# Designing a minibinder against ribosomal protein uL23

The target is the large ribosomal subunit protein uL23 from Candidatus Collierbacteria.

Target sequence: MITKPVFTEKSYAATALDRFTFKVDRHATKNQIKNEVEKLYGVKVVAINTTLVKSRISRSGKTGKKTTEKGFKKAIIKLKSGQKIKLFNI

Starting design, a minibinder: SEAERRMRALMRAINRLFDREDRGEDVRREAFRVLRRALNLLRLVARQPRVFRKYRTTFIMILLSIMYIYAHILPDADLRYLREAERIMRRLLQ

Structures and outcomes alike are computed, not measured: they reflect how favorably a model judges each interface.

## Trial 1: R53M + S65M

Both edits put methionine on the binder's helix 3. In the parent sequence, here the starting design, R53 has no lasting contact with the target, and S65 only grazes the target's P5 and F7.

The pair underperforms the parent sequence in silico by a wide margin, so neither edit is kept. The model cannot place either methionine with confidence. Two flexible, greasy side chains may gain little where the old residues made so little contact, but the edits are not separated.

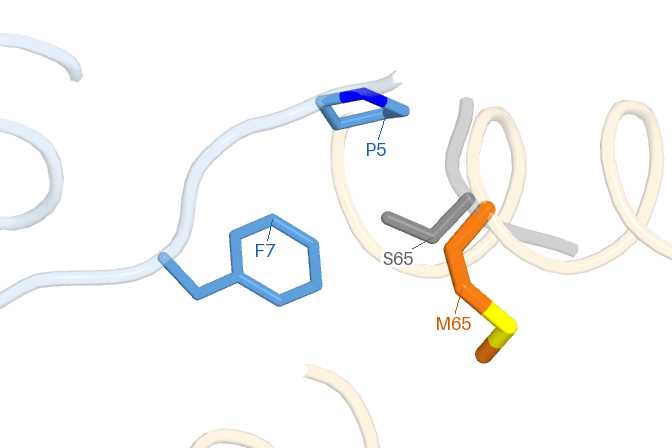
Close-up of S65M near the target's P5 and F7, with the old side chain in gray, the new one in orange and the target's residues in blue. The close-ups each come from a single predicted structure, whose polar contacts are dashed; the text goes by what most predictions agree on, which may be fewer bonds.

## Trial 2: M61Q

M61, on helix 3, lies against the target's P5, F7, F20 and T21, a largely hydrophobic patch. The edit swaps it for glutamine, similar in length but polar.

In silico the two are about level, and the parent sequence stays. Q61 still touches P5, F7 and F20, and its side chain now hydrogen-bonds to the backbone of V6 and T21. Those new polar contacts probably offset the lost greasy surface.

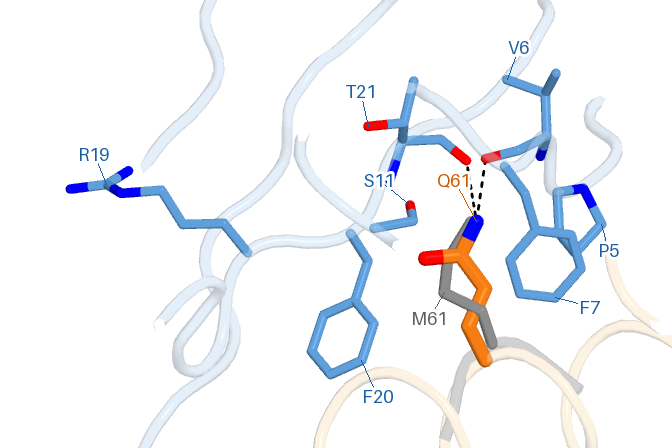
Close-up of M61Q among the target's P5, V6, F7, S11, R19, F20 and T21.

## Trial 3: M11A + E86R

M11, on helix 1, packs against the target's F7, S11 and Y12. E86, on helix 4, brushes L87 near the target's C-terminus. One edit shortens a side chain, and the other replaces a negative charge with a positive one.

This pair outperforms the parent sequence in silico, and both edits carry forward. A11 keeps F7 and Y12, R86 reaches I90, and the binder's Y55 now packs on Y12. The smaller alanine may make room for that tyrosine, though the pair cannot show which edit matters more.

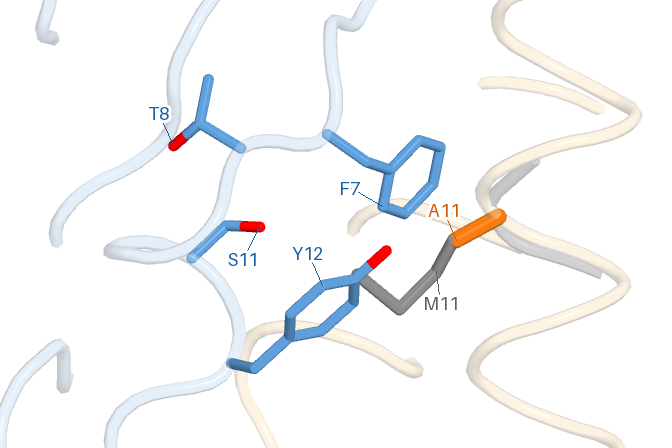
Close-up of M11A beside the target's F7, T8, S11 and Y12.

## Trial 4: T57S

T57, on helix 3, packs on the target's F20. Serine keeps the hydroxyl and drops a methyl group.

The edit performs on par with the parent sequence in silico and is not adopted. S57 still packs on F20, and the binder's M7 and M61 pick up contacts with Y12 and V6. So small a change in size plausibly leaves little to tell the two apart.

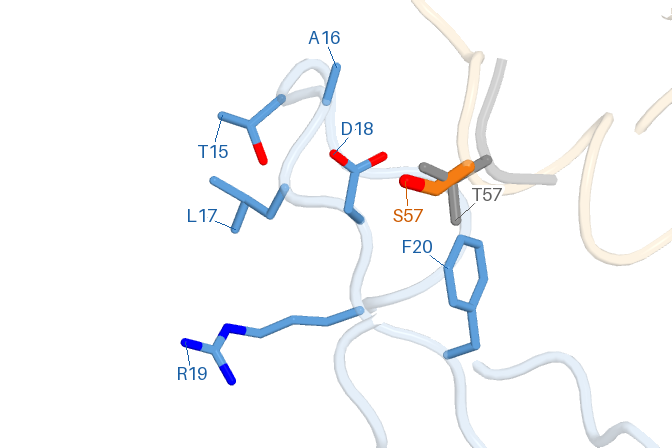
Close-up of T57S near the target's T15, A16, L17, D18, R19 and F20.

## Trial 5: M61Q

The same edit as in trial 2 is now made with A11 and R86 in place. Here M61 packs on the target's F7, F20 and T21.

Again there is no clear difference in silico, and M61 remains. Q61 contacts P5 and F7 and hydrogen-bonds to the backbone of V6 and T21, but no longer packs on F20. The likely trade is the same: polar contacts for hydrophobic ones.

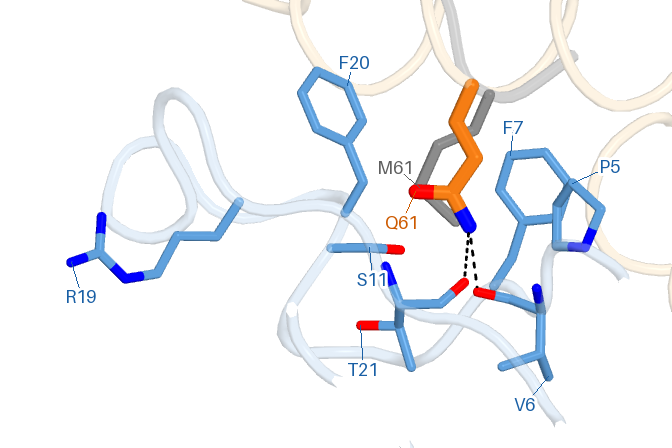
Close-up of M61Q with the target's P5, V6, F7, S11, R19, F20 and T21.

## Trial 6: M7N + N15H + T58L + L93K

M7 and N15 are on helix 1, T58 on helix 3 and L93 on helix 4. M7 skims the target's Y12. N15 packs on F7 and hydrogen-bonds to its backbone. T58 packs on F7 and Y12 and hydrogen-bonds to the backbone of S11, while L93 lies lightly on L87.

Together the four underperform the parent sequence in silico, and none is kept. N7 packs on Y12, H15 keeps both of its predecessor's interactions, L58 adds T15, and K93 moves to F88. L58 cannot make the old hydrogen bond to S11, and Y55 loses Y12. Either could contribute, but four edits at once leave the cause open.

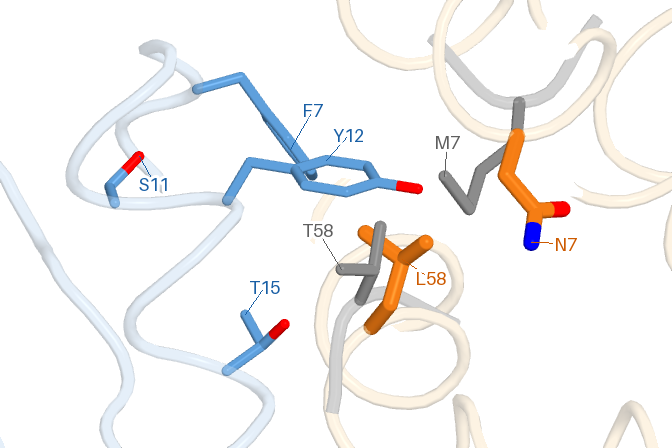
Close-up of T58L and M7N around the target's F7, S11, Y12 and T15.

## Trial 7: N15Q + L93M

N15 again starts with its packing on the target's F7 and the hydrogen bond to that residue's backbone. L93 has only its light touch on L87.

The double edit underperforms the parent sequence in silico, which therefore stands. Q15 preserves both interactions with F7, and M93 packs on I85. Elsewhere, Y55 loses Y12 and T58 loses its hydrogen bond to S11, while the binder's R12 gains a salt bridge with the target's E9. The direct contacts do not explain the drop.

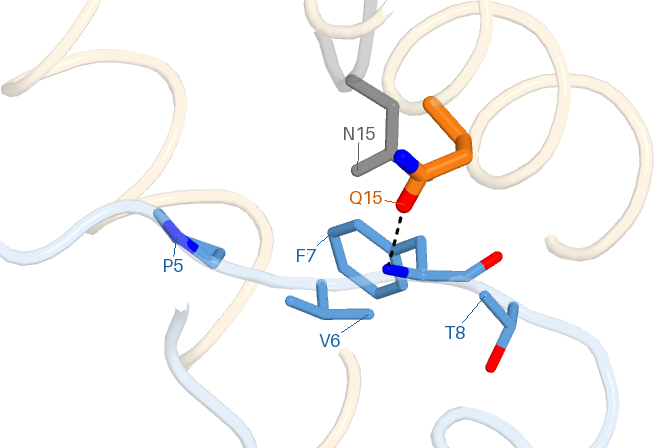
Close-up of N15Q near the target's P5, V6, F7 and T8.

## Trial 8: R90H

R90, on helix 4, lightly touches the target's I90. Histidine is shorter and less strongly basic.

The result in silico is a near tie, and R90 stays. H90 has no steady contact with the target, which suggests that the arginine's slight touch contributed little.

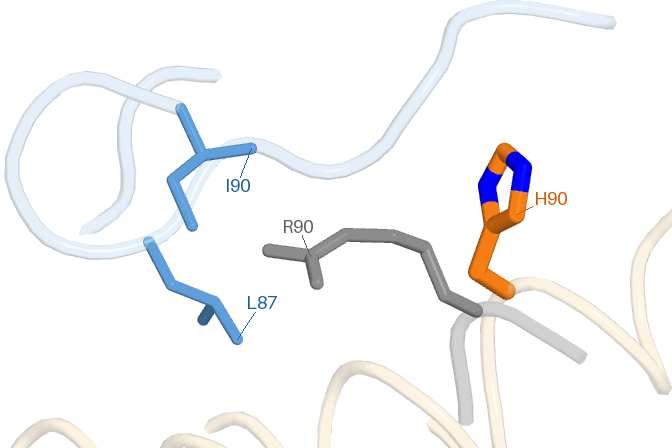
Close-up of R90H near the target's L87 and I90.

## Trial 9: L64F

L64, on helix 3, packs on the target's F22, Y41 and F88. Phenylalanine exchanges its branched chain for a larger aromatic ring.

The single edit outperforms the parent sequence in silico and is carried forward. F64 packs on F20, F22, Y41 and V43, giving up F88. A broad aromatic side chain probably suits this aromatic-rich surface better than leucine does.

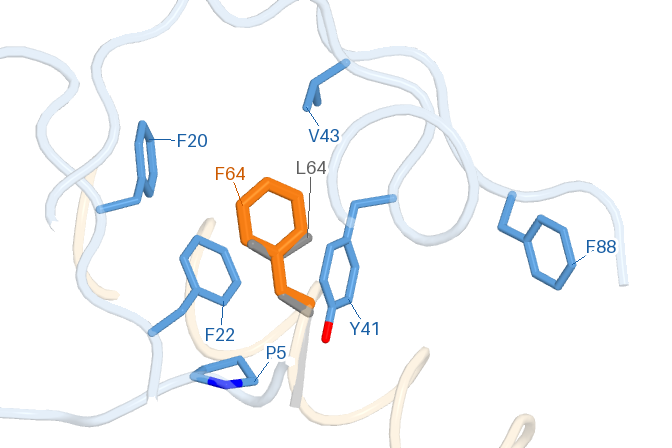
Close-up of L64F among the target's P5, F20, F22, Y41, V43 and F88.

## Trial 10: F18Q + Y68R

F18, on helix 1, packs on the target's K4. Y68, on helix 3, packs on T3 and K4 and hydrogen-bonds to K4. Both edits remove an aromatic ring.

The pair underperforms in silico, leaving the parent sequence unchanged. Q18 keeps K4 and hydrogen-bonds to the backbone of P5, while R68 packs on K4 and Y41. Placing arginine's positive charge beside K4 is a likely handicap, although the two edits are not tested apart.

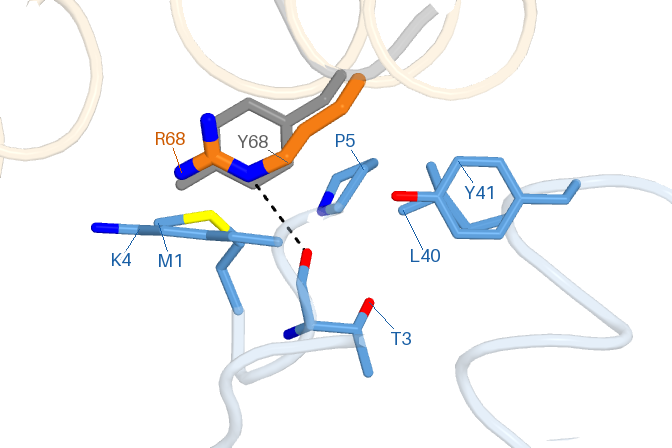
Close-up of Y68R near the target's M1, T3, K4, P5, L40 and Y41.

## Trial 11: R8V + F18Y

R8, on helix 1, packs on the target's Y12, and F18 packs on K4. The edits make position 8 shorter and uncharged and add a hydroxyl to the ring at 18.

Together they underperform the parent sequence in silico, and neither is retained. V8 still packs on Y12, and Y18 touches both K4 and P5. These contacts offer no clear reason for the result.

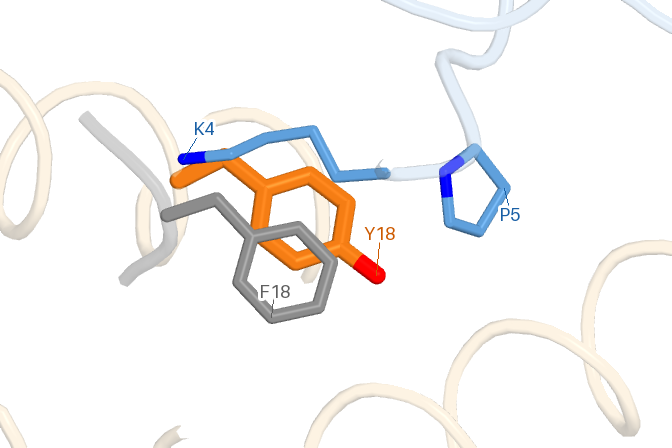
Close-up of F18Y beside the target's K4 and P5.

## Trial 12: M61Q

The glutamine edit returns, now alongside F64. M61 packs on the target's F7, F20 and T21.

Once more the design neither gains nor loses noticeably in silico, and M61 stays. Q61 packs on P5, F7 and F20 and hydrogen-bonds to the backbone of V6 and T21. As before, the polar gains seem to balance what methionine offered.

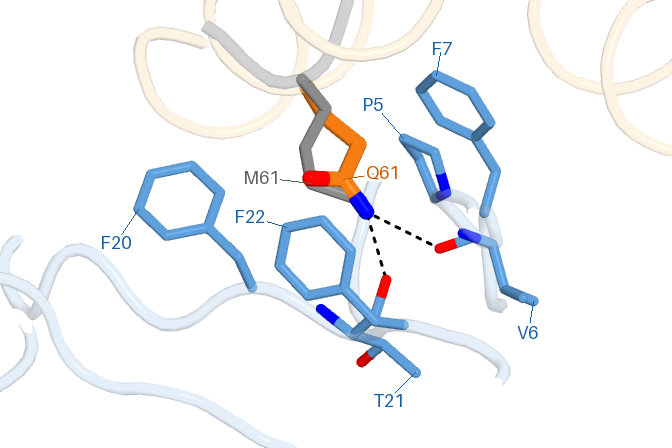
Close-up of M61Q near the target's P5, V6, F7, F20, T21 and F22.

## Trial 13: I60L + F64N

I60, on helix 3, packs on the target's F20 and I85. F64 packs on F20, F22, Y41 and V43. The first edit rearranges a hydrophobic side chain, and the second replaces an aromatic one with a small polar one.

This combination falls far short of the parent sequence in silico and is dropped. L60 keeps its contacts and adds Y41, whereas N64 holds only P5 and F22. Losing the aromatic surface at 64 is the likelier cause, though the pairing prevents certainty.

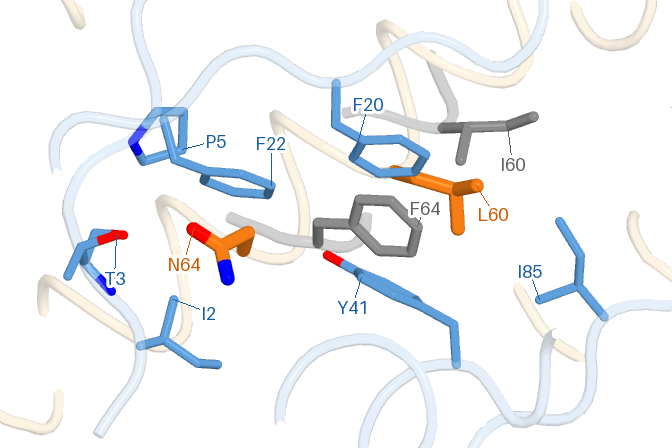
Close-up of F64N and I60L among the target's I2, T3, P5, F20, F22, Y41 and I85.

## Trial 14: T57D + T58A + M61Q + M67R

All four positions are on helix 3. T57 packs on the target's F20 and hydrogen-bonds to the backbone of A16. T58 packs on F7 and Y12 and hydrogen-bonds to the backbone of S11. M61 covers F7, F20 and T21, and M67 packs on Y41 and F88.

The set outperforms the parent sequence in silico, and all four edits carry forward. D57 hydrogen-bonds to the backbone of L17 and D18, despite lying near D18's like charge. A58 barely meets F7 and S11, and Q61 makes its familiar contacts. R67 packs on L40, Y41 and F88 and hydrogen-bonds to L40's backbone. Because M61Q alone made no clear difference in this same parent, the gain probably depends on the other edits or on the combination. Arginine's mix of long chain and polar end may help at 67.

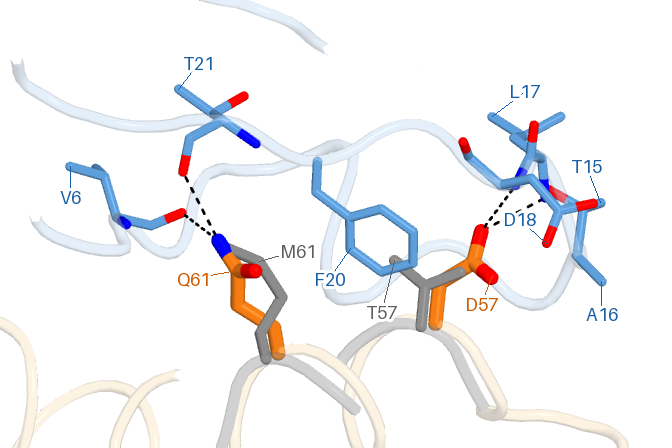
Close-up of M61Q and T57D near the target's V6, T15, A16, L17, D18, F20 and T21.

## Trial 15: A58V + Q61M + L63F + F64N

A58 only grazes the target's F7 and S11. Q61 has its packing on P5, F7 and F20 and its hydrogen bonds to the backbone of V6 and T21. L63 packs on L87 and F88, and F64 on F20, F22, Y41 and V43.

The four edits underperform the parent sequence by a wide margin in silico, so all are discarded. V58 packs on F7 and S11, M61 keeps the packing but not the hydrogen bonds, and F63 trades F88 for I90. N64 contacts only Y41. The lost aromatic packing at 64 is again a plausible factor, but not an isolated one.

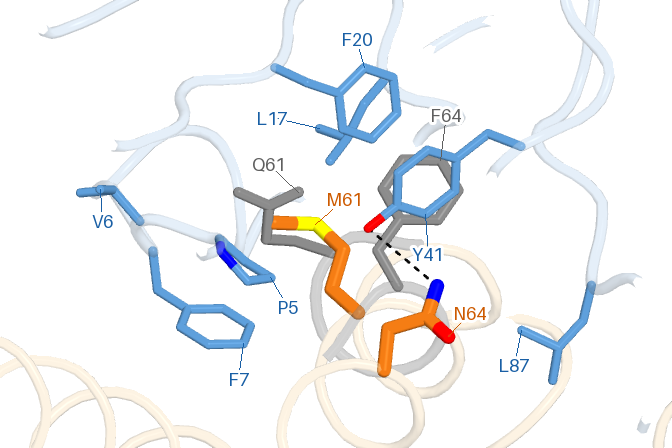
Close-up of Q61M and F64N around the target's P5, V6, F7, L17, F20, Y41 and L87.

## Trial 16: A11L + R56G + A58S + R86K

A11 packs on the target's F7 and Y12. R56, on helix 3, forms a salt bridge with D18, and A58 grazes F7 and S11. R86 packs on L87 and F88 and hydrogen-bonds to their backbone.

In silico, this set is much weaker than the parent sequence, which remains in place. L11 loses Y12, G56 barely meets A14 and L17, S58 hydrogen-bonds to Y12's backbone, and K86 shifts to F88 and I90. Glycine cannot replace arginine's charge opposite D18, a likely cost, but the share of each edit is unknown.

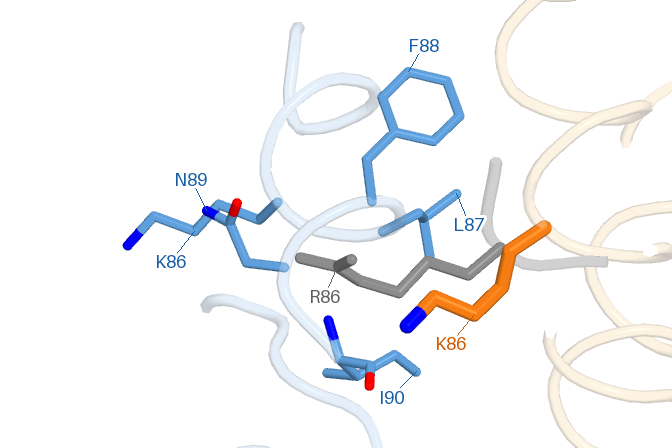
Close-up of R86K near the target's K86, L87, F88, N89 and I90.

## Trial 17: I14D + Y68Q

I14, on helix 1, packs on the target's F7. Y68 packs on I2, T3, K4 and P5. One edit puts a negative charge in a hydrophobic contact, and the other removes an aromatic ring.

The pair underperforms the parent sequence in silico by a large margin and goes no further. Neither new side chain has a position the model trusts. Both edits swap hydrophobic surface for polarity, which probably hurts here, though their effects cannot be divided.

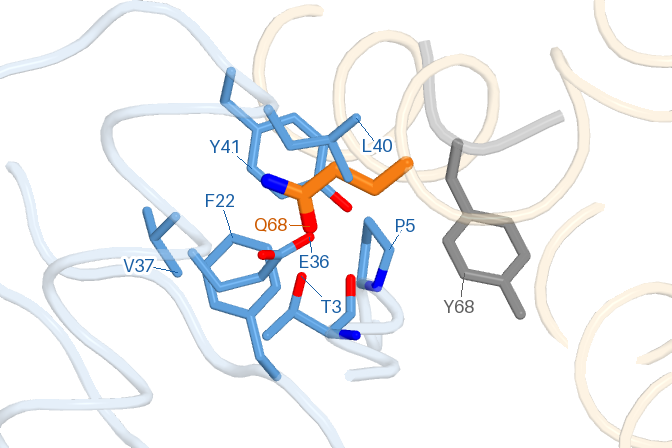
Close-up of Y68Q, with the variant laid onto the earlier design's pose, near the target's T3, P5, F22, E36, V37, L40 and Y41.

## Trial 18: M7S + Q61R + I62L + L63V

M7 skims the target's Y12. On helix 3, Q61 packs on P5, F7 and F20 and hydrogen-bonds to the backbone of V6 and T21, I62 packs on F7, and L63 packs on L87 and F88.

This group also underperforms the parent sequence by a wide margin in silico, and none of it is adopted. S7 packs on and hydrogen-bonds to Y12, L62 barely reaches F7, and V63 keeps both contacts. R61 hydrogen-bonds to S11 and to R19's backbone. Its positive charge close to the target's own R19 may be unfavorable, but the bundle does not isolate it.

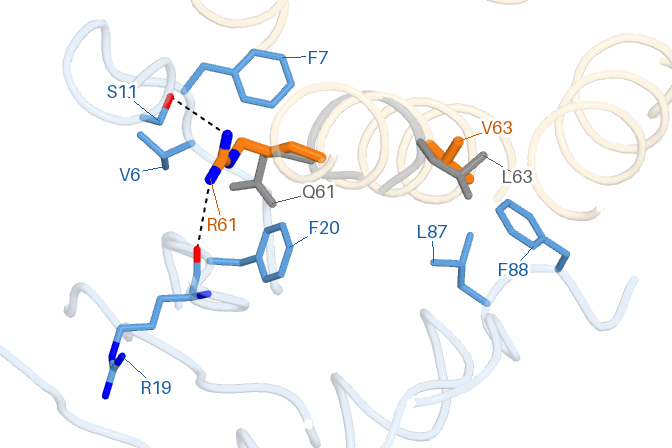
Close-up of Q61R and L63V near the target's V6, F7, S11, R19, F20, L87 and F88.

## The final design

The best design overall is the one from trial 14. It combines M11A, E86R, L64F, T57D, T58A, M61Q and M67R, and it outperforms the starting design in silico by a wide margin.

Final design: SEAERRMRALARAINRLFDREDRGEDVRREAFRVLRRALNLLRLVARQPRVFRKYRDAFIQILFSIRYIYAHILPDADLRYLREARRIMRRLLQ

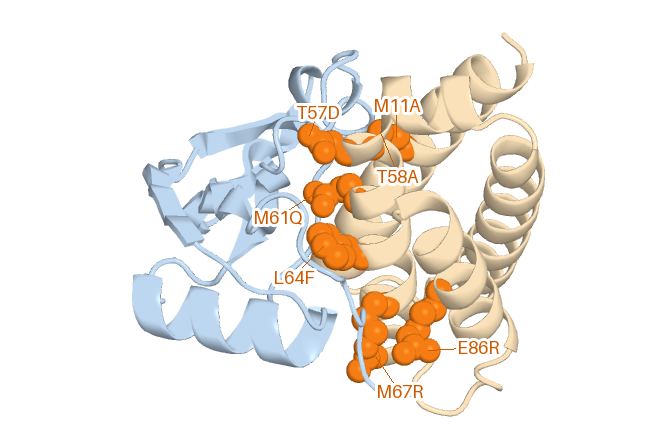
The whole final complex, with the target in pale blue, the binder in pale orange and the side chains that differ from the start as orange spheres.

## What this target wants from a binder

The predictions favor a broad hydrophobic face on helices 1 and 3, edged with well-placed polar groups. The clearest lesson is at position 64, where phenylalanine beats leucine in a single edit against the target's F20, F22 and Y41. Asparagine there appears only in sets that do far worse.

Around the target's F7, the favored design keeps I14 and I62 hydrophobic. Aspartate at 14 and leucine at 62 both occur in losing combinations, so their individual costs are unknown. Position 11 seems to suit a small alanine beside F7 and Y12, but its edits were never tested alone. N15 is also best kept for now: histidine and glutamine preserve its contacts, yet both belong to losing sets.

Near the target's K4, the predictions favor aromatic residues at 18 and 68. Arginine at 68 is a doubtful choice beside that lysine, and glutamine fares no better in its pairing. E21 and D22 form salt bridges with K4, and D22 also with K23. Acidic residues suit these basic partners, although neither position was varied.

Position 61 accepts methionine or glutamine about equally, while arginine is suspect. R67 can pack on Y41 and F88 while hydrogen-bonding to L40's backbone, and D57 can reach the backbone of L17 and D18. Both arrive in a winning set, so the credit is shared. R56 offers the charge that D18 calls for, and glycine there is best avoided.

At the target's C-terminal end, L63 and R86 supply packing and, from R86, backbone hydrogen bonds. Position 90 matters less, since histidine does about as well as arginine. In short, the predictions favor matching aromatic surface with aromatic side chains, keeping acids near K4 and K23, and avoiding small polar replacements in the hydrophobic center.